# Notebook: a nanobody against a poppy SUMO

The target was small ubiquitin-related modifier (SUMO) from Papaver, the poppy genus; the sequence shown may be one domain of it.

Target sequence: MAGVTNVVKVEANKPDAVEPATHINVKIRSNGNVPEYSFRVKRSAPMKKLMDAYGEASKIDIRTIKFLFDGKLLKPVNTPDQLELEDGDEIQVVEGMIGG

Starting nanobody, numbered sequentially from its first residue: QVQLVETGGGLVQPGGSLRLSCAASGFNIEDHRFGWARQVPGKGLEWVSYILDEDVEAYQDSVKGRFTISRDNAKSTVYLQMNSLKPEDTAVYYCATGPLSSIGYGVKYSWGQGTQVTVSS

The predicted pose of the binder on its target:
């Protein structure tokens, strides 16, 4: 009798398992007078949402600041997954334009 | 017409819990963001927590881990669960809302009347 040939375990080929939490906690830090807040953000959501929430909470026009992770400028369209953010990571805020 | 009504405040001992409710009417709650602000005696108004949608929640560092904001769209209600309350949390708590389409600095908010929370032995 022909067996079931489509029983192939492919669980190890993608990190889309439910082991990772859907949300992560990140903290936004600043060296200046820019306020610090903690955020619970969905790994697949655009960073625009976090940036907007920070601007609302801190009463800062986010067009006057830049967000950095691991020295890299964060863009609003990036997601935490694309940036490889992990729970507990910190994002740096700097005032004004910087080269990256 | 946007209306927000806060309930759930009261007197509680340190270490206790309260759940604040913000009943919303006159608009589609799903198209709005919500926040809780508080006015501590002798201080100005400060944001405590925000919820944009299911993707982003924000908390002031002093309440992170103790307070949880949530919303129930079917009941048109936003909640603030406050655990491990401290005397420093004593304040009038206000619910606020604005359309998601208007998110950004300088956006007008609609506010509720406030509910008193008192943490004292």
């Amino acid at each position: 009798m022909a067996g079931v040939t489509n029983v192939v375990k492919v669980e190890a080929n993608k990190p889309d398992a439910v082991e990772p939490a859907t949300h992560i906690n990140v903290k936004i830090r600043s060296n200046g007078n820019v306020p610090e807040y903690s955020f619970r953000v969905k790994r697949s959501a655009p960073m625009k949402k976090l940036m907007d929430a920070y601007g609302e909470a801190s009463k800062i026009d986010i067009r006057t600041i830049k967000f950095l992770f691991d020295g890299k400028l964060l863009k609003p369209v990036n997601t935490p997954d694309q940036l490889e953010l992990e729970d507990g990571d910190e994002i740096q805020v700097v005032e004004g334009m910087i080269g990256g | 017409q946007v209306q927000l009504v806060e309930t759930g405040g009261g007197l509680v001992q340190p270490g206790g819990s309260l759940r604040l409710s913000c009943a919303a009417s006159g608009f589609n709650i799903e198209d709005h963001r919500f926040g809780w602000a508080r006015q501590v005696p002798g201080k100005g108004l400060e944001w405590v927590s925000y919820i944009l949608d299911e993707d982003v929640e924000a908390y002031q560092d002093s309440v992170k881990g103790r307070f949880t904001i949530s919303r129930d769209n079917a009941k048109s209600t936003v909640y603030l669960q406050m655990n491990s309350l401290k005397p420093e949390d004593t304040a009038v708590y206000y619910c606020a809302t604005g359309p998601l389409s208007s998110i950004g600095y300088g956006v007008k908010y609609s506010w509720g009347q406030g509910t008193q929370v008192t943490v004292s032995s």

The complexes of target and binder were modelled, and every binding outcome below is a prediction computed from those models, not a measurement.

## The middle of CDR2, facing a target helix and strand

The first variant carried a single mutation in the binder's CDR2, Asp55Glu. It was predicted to impair binding severely, so the starting design stayed on as the incumbent. In that design Asp55 formed salt bridges with the target's Lys42, on a strand, and Lys49, on a helix. Its backbone also hydrogen-bonded with the backbone of Lys42. For Glu55 the model gave no placement that could be trusted, so its new contacts cannot be described. Glutamate keeps the negative charge but is one carbon longer, which suggests that charge alone was not enough and that length mattered too.

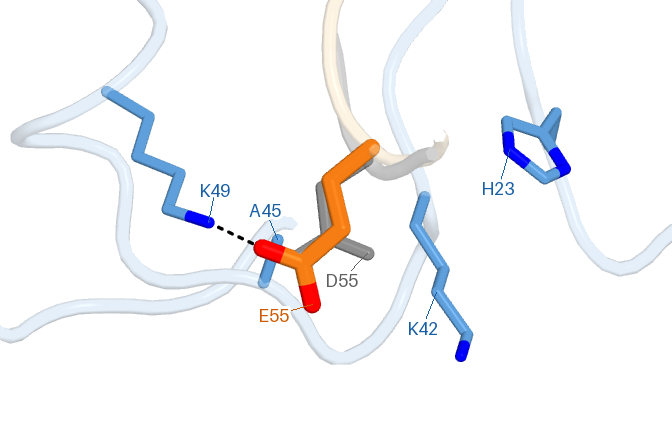
Close-up of Asp55Glu, with the old side chain in gray, the new one in orange, and the target's His23, Lys42, Ala45 and Lys49 in blue. Only one of the repeated predictions is pictured each time, with dashes for its possible hydrogen bonds; a bond that most other predictions lack is treated as absent in the text.

The next variant moved one residue along CDR2, with Val56Ala. Predicted affinity fell sharply, and the incumbent was kept. Val56 had packed against the target's Lys49, the same lysine that Asp55 paired with. The modelled position of Ala56 was too uncertain to read. Alanine offers much less hydrophobic surface than valine, and that loss is a plausible reason for the drop.

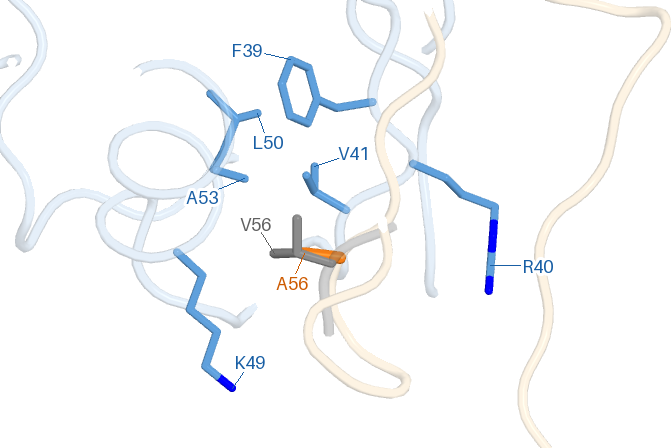
Close-up of Val56Ala, with the target's Phe39, Arg40, Val41, Lys49, Leu50 and Ala53 drawn.

Asp55Tyr was tried next, again on the starting design. It underperformed the incumbent in silico by a wide margin and was not carried forward. The aspartate's salt bridges with Lys42 and Lys49 were at stake, along with its packing against those two lysines and Ala45. Where Tyr55 would sit was left unresolved. Tyrosine is bulky and carries no negative charge to offer two lysines, which probably explains much of the result.

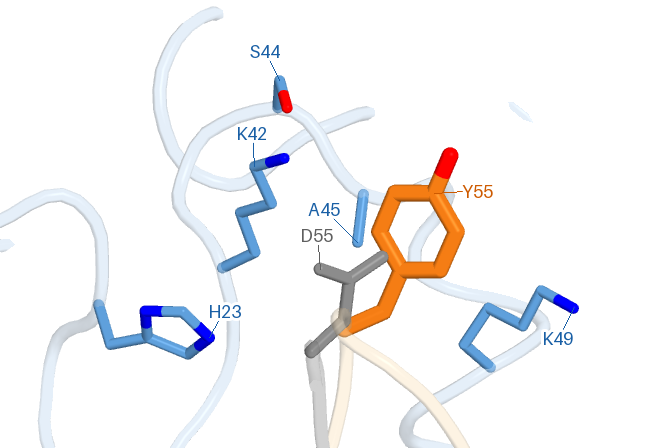
Close-up of Asp55Tyr, with the target's His23, Lys42, Ser44, Ala45 and Lys49 drawn.

The following variant changed a residue further along CDR2, with Ala58Glu. The modelled interface deteriorated badly, and the incumbent remained in place. Ala58 had packed on Phe39, an aromatic residue on a target strand. No dependable arrangement emerged for Glu58, so nothing can be said of what it touched. A large, charged side chain is a poor match for an aromatic ring in a spot that had held only a methyl group, and this is the likeliest reason.

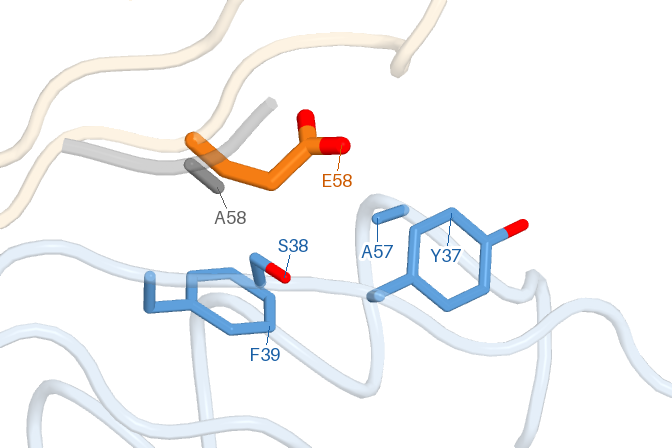
Close-up of Ala58Glu, with the target's Tyr37, Ser38, Phe39 and Ala57 drawn.

Position 55 was changed again with Asp55Trp. This was also predicted to impair binding severely, leaving the incumbent unchanged. The aspartate had faced Lys42 and Lys49 with a short acidic side chain; tryptophan is the largest side chain available and is uncharged. The model could not fix its position with any assurance. As with tyrosine, the inference is that aromatic bulk did not replace a compact negative charge beside two lysines.

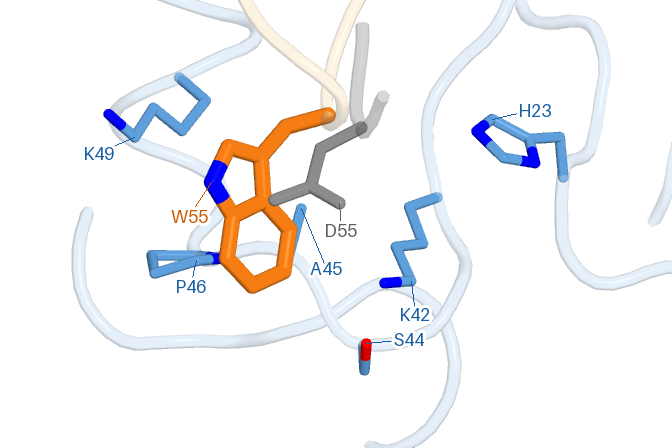
Close-up of Asp55Trp, with the target's His23, Lys42, Ser44, Ala45, Pro46 and Lys49 drawn.

Val56Gln came next. Predicted affinity dropped steeply once more, and the starting design kept its place. The valine's contact was its packing on Lys49, and no reliable contacts could be assigned to Gln56. Glutamine is larger than valine but polar, so size by itself did not rescue the position. Taken with the alanine result, this hints that the site calls for a side chain that is both hydrophobic and reasonably large.

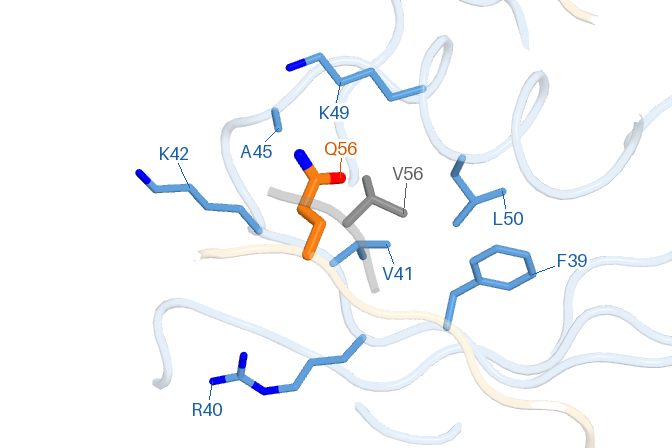
Close-up of Val56Gln, with the target's Phe39, Arg40, Val41, Lys42, Ala45, Lys49 and Leu50 drawn.

Two mutations were then made together, Tyr50Lys and Asp55Asn. The pair was far worse than the incumbent in the predictions and was dropped. Tyr50, at the start of CDR2, had packed on the target's Glu56, while Asp55 held its salt bridges with Lys42 and Lys49. Neither new residue was placed clearly enough to compare. Asparagine is close to aspartate in size but lacks its charge, so losing the salt bridges may have contributed. The lysine at position 50 changed at the same time, however, and the two effects cannot be separated.

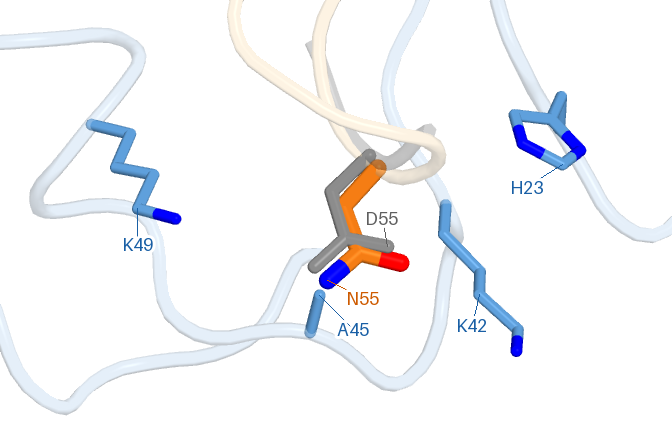
Close-up of Asp55Asn, from the variant that also carried Tyr50Lys, with the target's His23, Lys42, Ala45 and Lys49 drawn.

Another pair followed, Asp53Ala with Asp55Thr. Binding was again predicted to suffer heavily, and the incumbent stood. Asp53 had formed its own salt bridge with Lys49, so this variant removed two acidic side chains from the same lysine. The modelled complex gave no firm position for either replacement. Loss of negative charge beside Lys42 and Lys49 is the simplest explanation, though the share owed to each mutation is unknown.

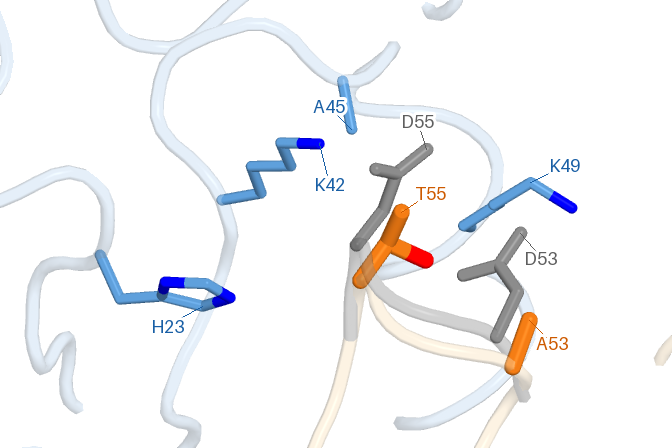
Close-up of Asp53Ala and Asp55Thr, with the target's His23, Lys42, Ala45 and Lys49 drawn.

## Arg33 in CDR1 and Ile103 in CDR3

The next variant carried Arg33Asn in CDR1. Predicted affinity was essentially unchanged, and the incumbent was retained. Arg33 had made a salt bridge with Glu56, near the end of the target's helix. Asn33 made no lasting contact with the target, and Tyr105 in CDR3 also lost its packing on Lys59 and Ile60. Losing an ion pair at so little predicted cost suggests that this one contributed little overall.

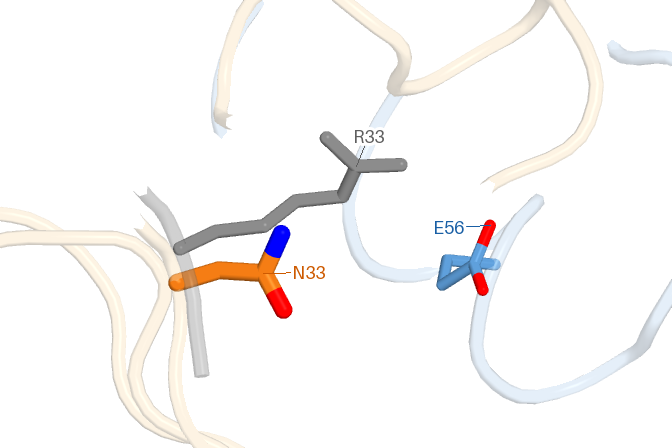
Close-up of Arg33Asn, with the target's Glu56 drawn.

Ile103Ser, in CDR3, was tested on the same incumbent. It performed about as well in silico, which was not enough to replace it. Ile103 had packed on Asp52 of the helix; the smaller, polar Ser103 found no stable partner. The salt bridge between Arg33 and Glu56 disappeared as well. Elsewhere in the interface, the binder's Gln60 now packed on Tyr37, and its Asp61 packed on Glu36 and paired with it backbone to backbone. These gains may have offset the losses.

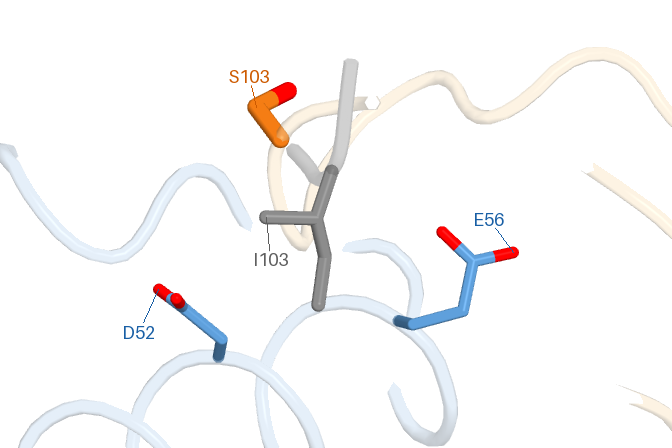
Close-up of Ile103Ser, with the target's Asp52 and Glu56 drawn.

## Tyr59 and Tyr50, at either end of CDR2

Tyr59Ile was the next mutation. The modelled interface improved, and this variant became the new incumbent. Tyr59 had been joined to Ser38, on a target strand, by a backbone-to-backbone hydrogen bond, and Ile59 kept that bond. The other changes were in its surroundings: the binder's Trp47 gained a backbone hydrogen bond to Tyr37 and packed on it, and Gln60 packed there too. Glu57 lost its packing on Arg40, and Ile103 lost its packing on Asp52. Isoleucine is smaller than tyrosine, and one reading is that this let the neighbouring residues settle closer to Tyr37.

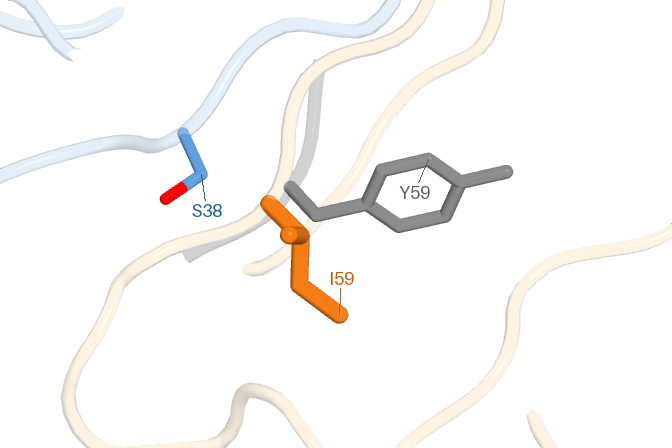
Close-up of Tyr59Ile, with the target's Ser38 drawn.

On that new incumbent, Tyr50Met was introduced. It was predicted to improve binding by a large margin and was carried forward. In the preceding model, the side chain of Tyr50 had hydrogen-bonded to the backbone of Ala53 and packed on that residue. Met50 packed instead on Glu56 and Ala57, further along the target's sequence. Elsewhere, the binder's Glu46 now packed on Pro35, Val56 on Ala53 and Ile59 on Ser38. Methionine is slimmer and more flexible than tyrosine, which may have allowed a closer overall fit, although the contacts alone do not account for so large a gain.

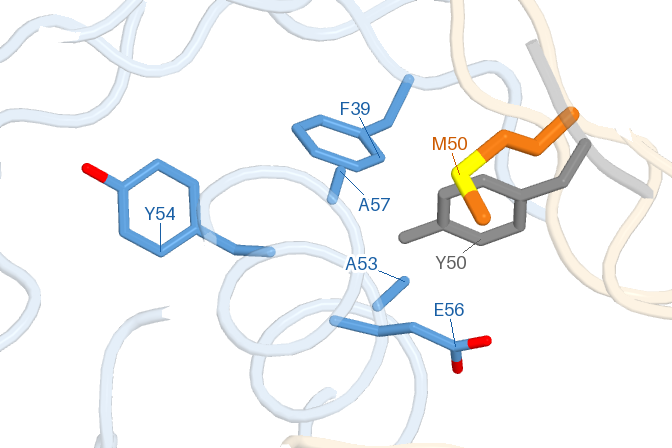
Close-up of Tyr50Met, with the target's Phe39, Ala53, Tyr54, Glu56 and Ala57 drawn.

## Gly104 in CDR3

Gly104Asn was then tried in CDR3. There was no meaningful change in predicted affinity, and the incumbent was kept. The backbone of Gly104 had hydrogen-bonded to Glu56; Asn104 lost that bond and only grazed Asp52. Met50 also stopped packing on Glu56, Glu46 on Pro35, and Tyr105 on Ile60, while the binder's Asp53 gained packing on Lys49. Since so many losses came at no clear cost, the Gly104 hydrogen bond was probably not decisive.

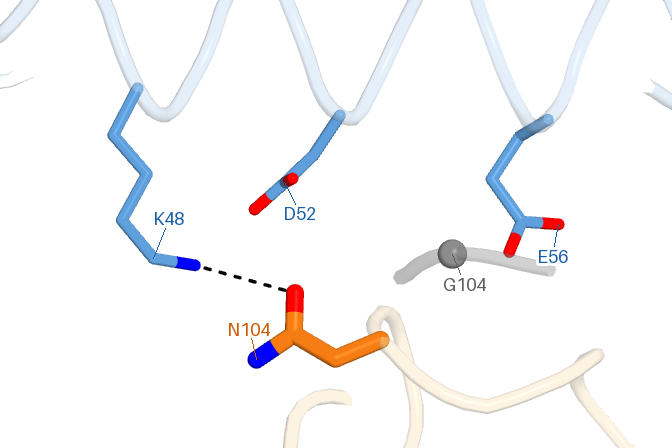
Close-up of Gly104Asn, with the target's Lys48, Asp52 and Glu56 drawn.

## Positions 56 and 57, across strand and helix

Two neighbouring CDR2 residues were changed together, Val56Leu and Glu57Thr. The pair outperformed the incumbent in silico and took its place. Val56 had packed on Ala53, whereas Leu56 packed on Val41, Lys49 and Leu50. Glu57 had made a salt bridge with Arg40 as well as a backbone-to-backbone hydrogen bond; Thr57 kept only the latter. Asp55 gained a hydrogen bond to His23, and Leu52 gained packing on Lys49. Leucine's larger hydrophobic side chain suits the nonpolar Val41 and Leu50 and may have driven the improvement, but neither mutation was tested alone.

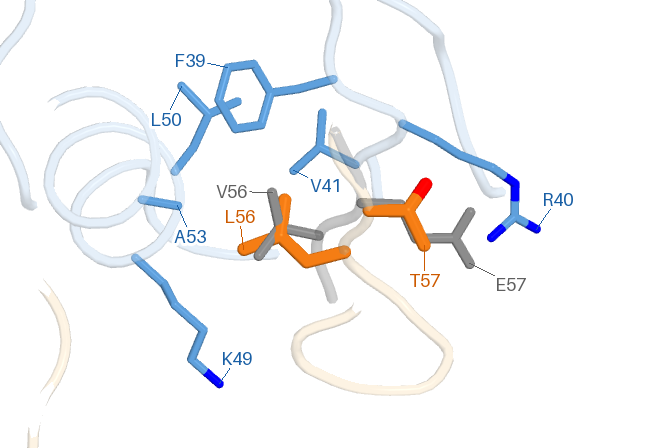
Close-up of Val56Leu and Glu57Thr, with the target's Phe39, Arg40, Val41, Lys49, Leu50 and Ala53 drawn.

## Tyr105 in CDR3

Tyr105Lys was tested next, in CDR3. It was predicted to bind about as well as the incumbent, which therefore stayed. Tyr105 had packed on Lys59, Ile60 and Asp61, in a target loop. Lys105 left all three and came only marginally near Glu56. Ile103 shifted its packing from Lys49 to Glu56. The aromatic contact with the loop was apparently worth little on balance, or was offset by changes the contacts do not reveal.

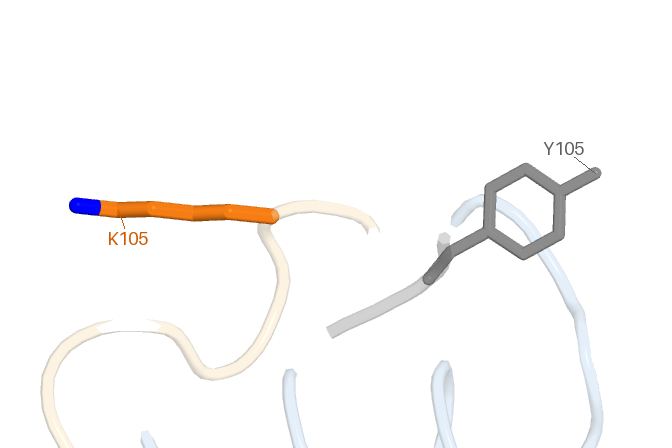
Close-up of Tyr105Lys, with the old binder laid onto the new pose and no target residue close enough to be drawn.

## Positions 58 and 56, over the target's strand

Ala58Ser revisited the residue facing Phe39. Predicted affinity fell, plainly though not drastically, and the incumbent held. Ser58 still packed on Phe39, just as Ala58 had. Arg33 gained packing on Glu56, while Gly104 lost its backbone hydrogen bond to the same residue, a loss that had made no clear difference in the Gly104Asn variant. The likelier cause is the serine's polar hydroxyl group, which is less at home than a plain methyl against an aromatic ring.

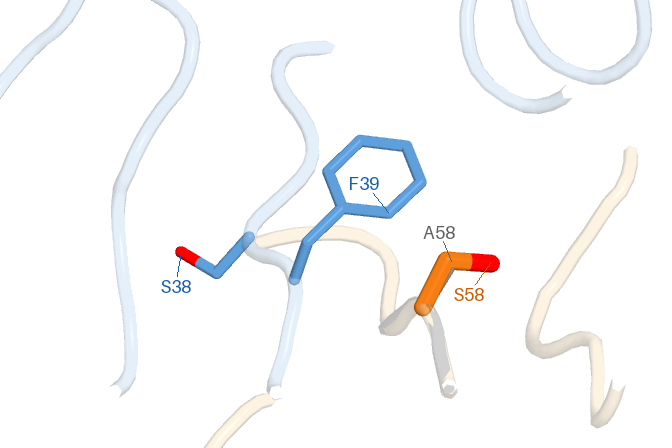
Close-up of Ala58Ser, with the target's Ser38 and Phe39 drawn.

The next variant replaced the recently introduced leucine, with Leu56Met. Predicted affinity neither rose nor fell appreciably, so the incumbent was not replaced. Met56 packed on the same three target residues as Leu56 had: Val41, Lys49 and Leu50. The backbone pairing between Asp55 and Lys42 was lost, as was the packing of Ile103 on Lys49, and Arg33 gained packing on Glu56. Both side chains are hydrophobic and similar in size, which fits the near-equal result.

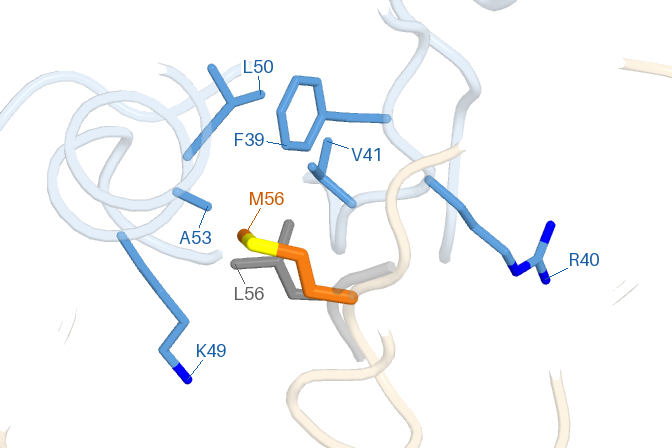
Close-up of Leu56Met, with the target's Phe39, Arg40, Val41, Lys49, Leu50 and Ala53 drawn.

## The best design

The overall best was the variant that added Val56Leu and Glu57Thr to Tyr59Ile and Tyr50Met. With these four mutations, it was predicted to bind far better than the starting nanobody.

Best design: QVQLVETGGGLVQPGGSLRLSCAASGFNIEDHRFGWARQVPGKGLEWVSMILDEDLTAIQDSVKGRFTISRDNAKSTVYLQMNSLKPEDTAVYYCATGPLSSIGYGVKYSWGQGTQVTVSS

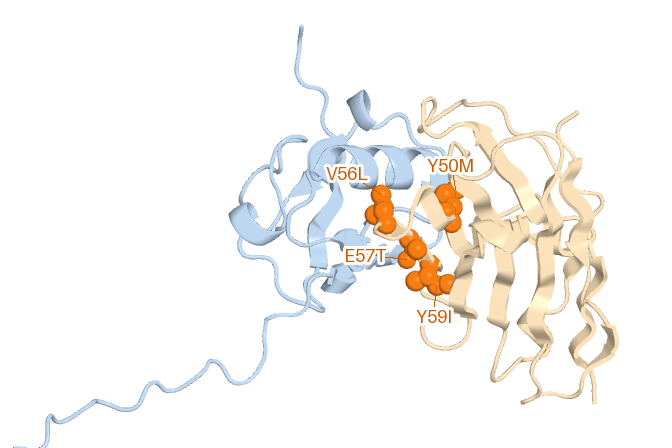
The whole final complex, with the target in pale blue, the binder in pale orange, and the side chains that differ from the start shown as orange spheres.

## What this target wants from a binder

The predictions favor a binder whose CDR2 carries the interface, lying across the target's strand from Tyr37 to Lys42 and its helix from Lys49 to Ala57. Position 55 was the least forgiving. It favored a short, acidic side chain facing Lys42 and Lys49: the longer glutamate and the bulky aromatics were all predicted to be much worse. Asparagine and threonine also fared badly there, but each came with a second mutation. Asp53, which also pairs with Lys49, is best kept as a precaution, since it was changed only alongside Asp55.

Position 56 favored a sizeable hydrophobic side chain. Leucine and methionine were predicted to be about equal over Val41, Lys49 and Leu50, while small alanine and polar glutamine did badly in the starting design. Leucine's advantage over valine remains tied to Glu57Thr. That pairing also indicates that the salt bridge from position 57 to Arg40 could be given up, at least in that context.

Position 58 favored alanine against Phe39, with a moderate predicted penalty for serine and a severe one for glutamate. Position 59 favored isoleucine over tyrosine beside Ser38, and position 50 strongly favored methionine over tyrosine near Glu56 and Ala57. Lysine at position 50 was never tested on its own.

CDR1 and CDR3 were more tolerant: single changes at Arg33, Ile103, Gly104 and Tyr105 made little predicted difference, even where contacts were lost. Overall, the predictions advise against bulk or lost charge at position 55, polar or undersized side chains at 56, and polarity at 58. They also warn against judging a mutation by its number of contacts alone.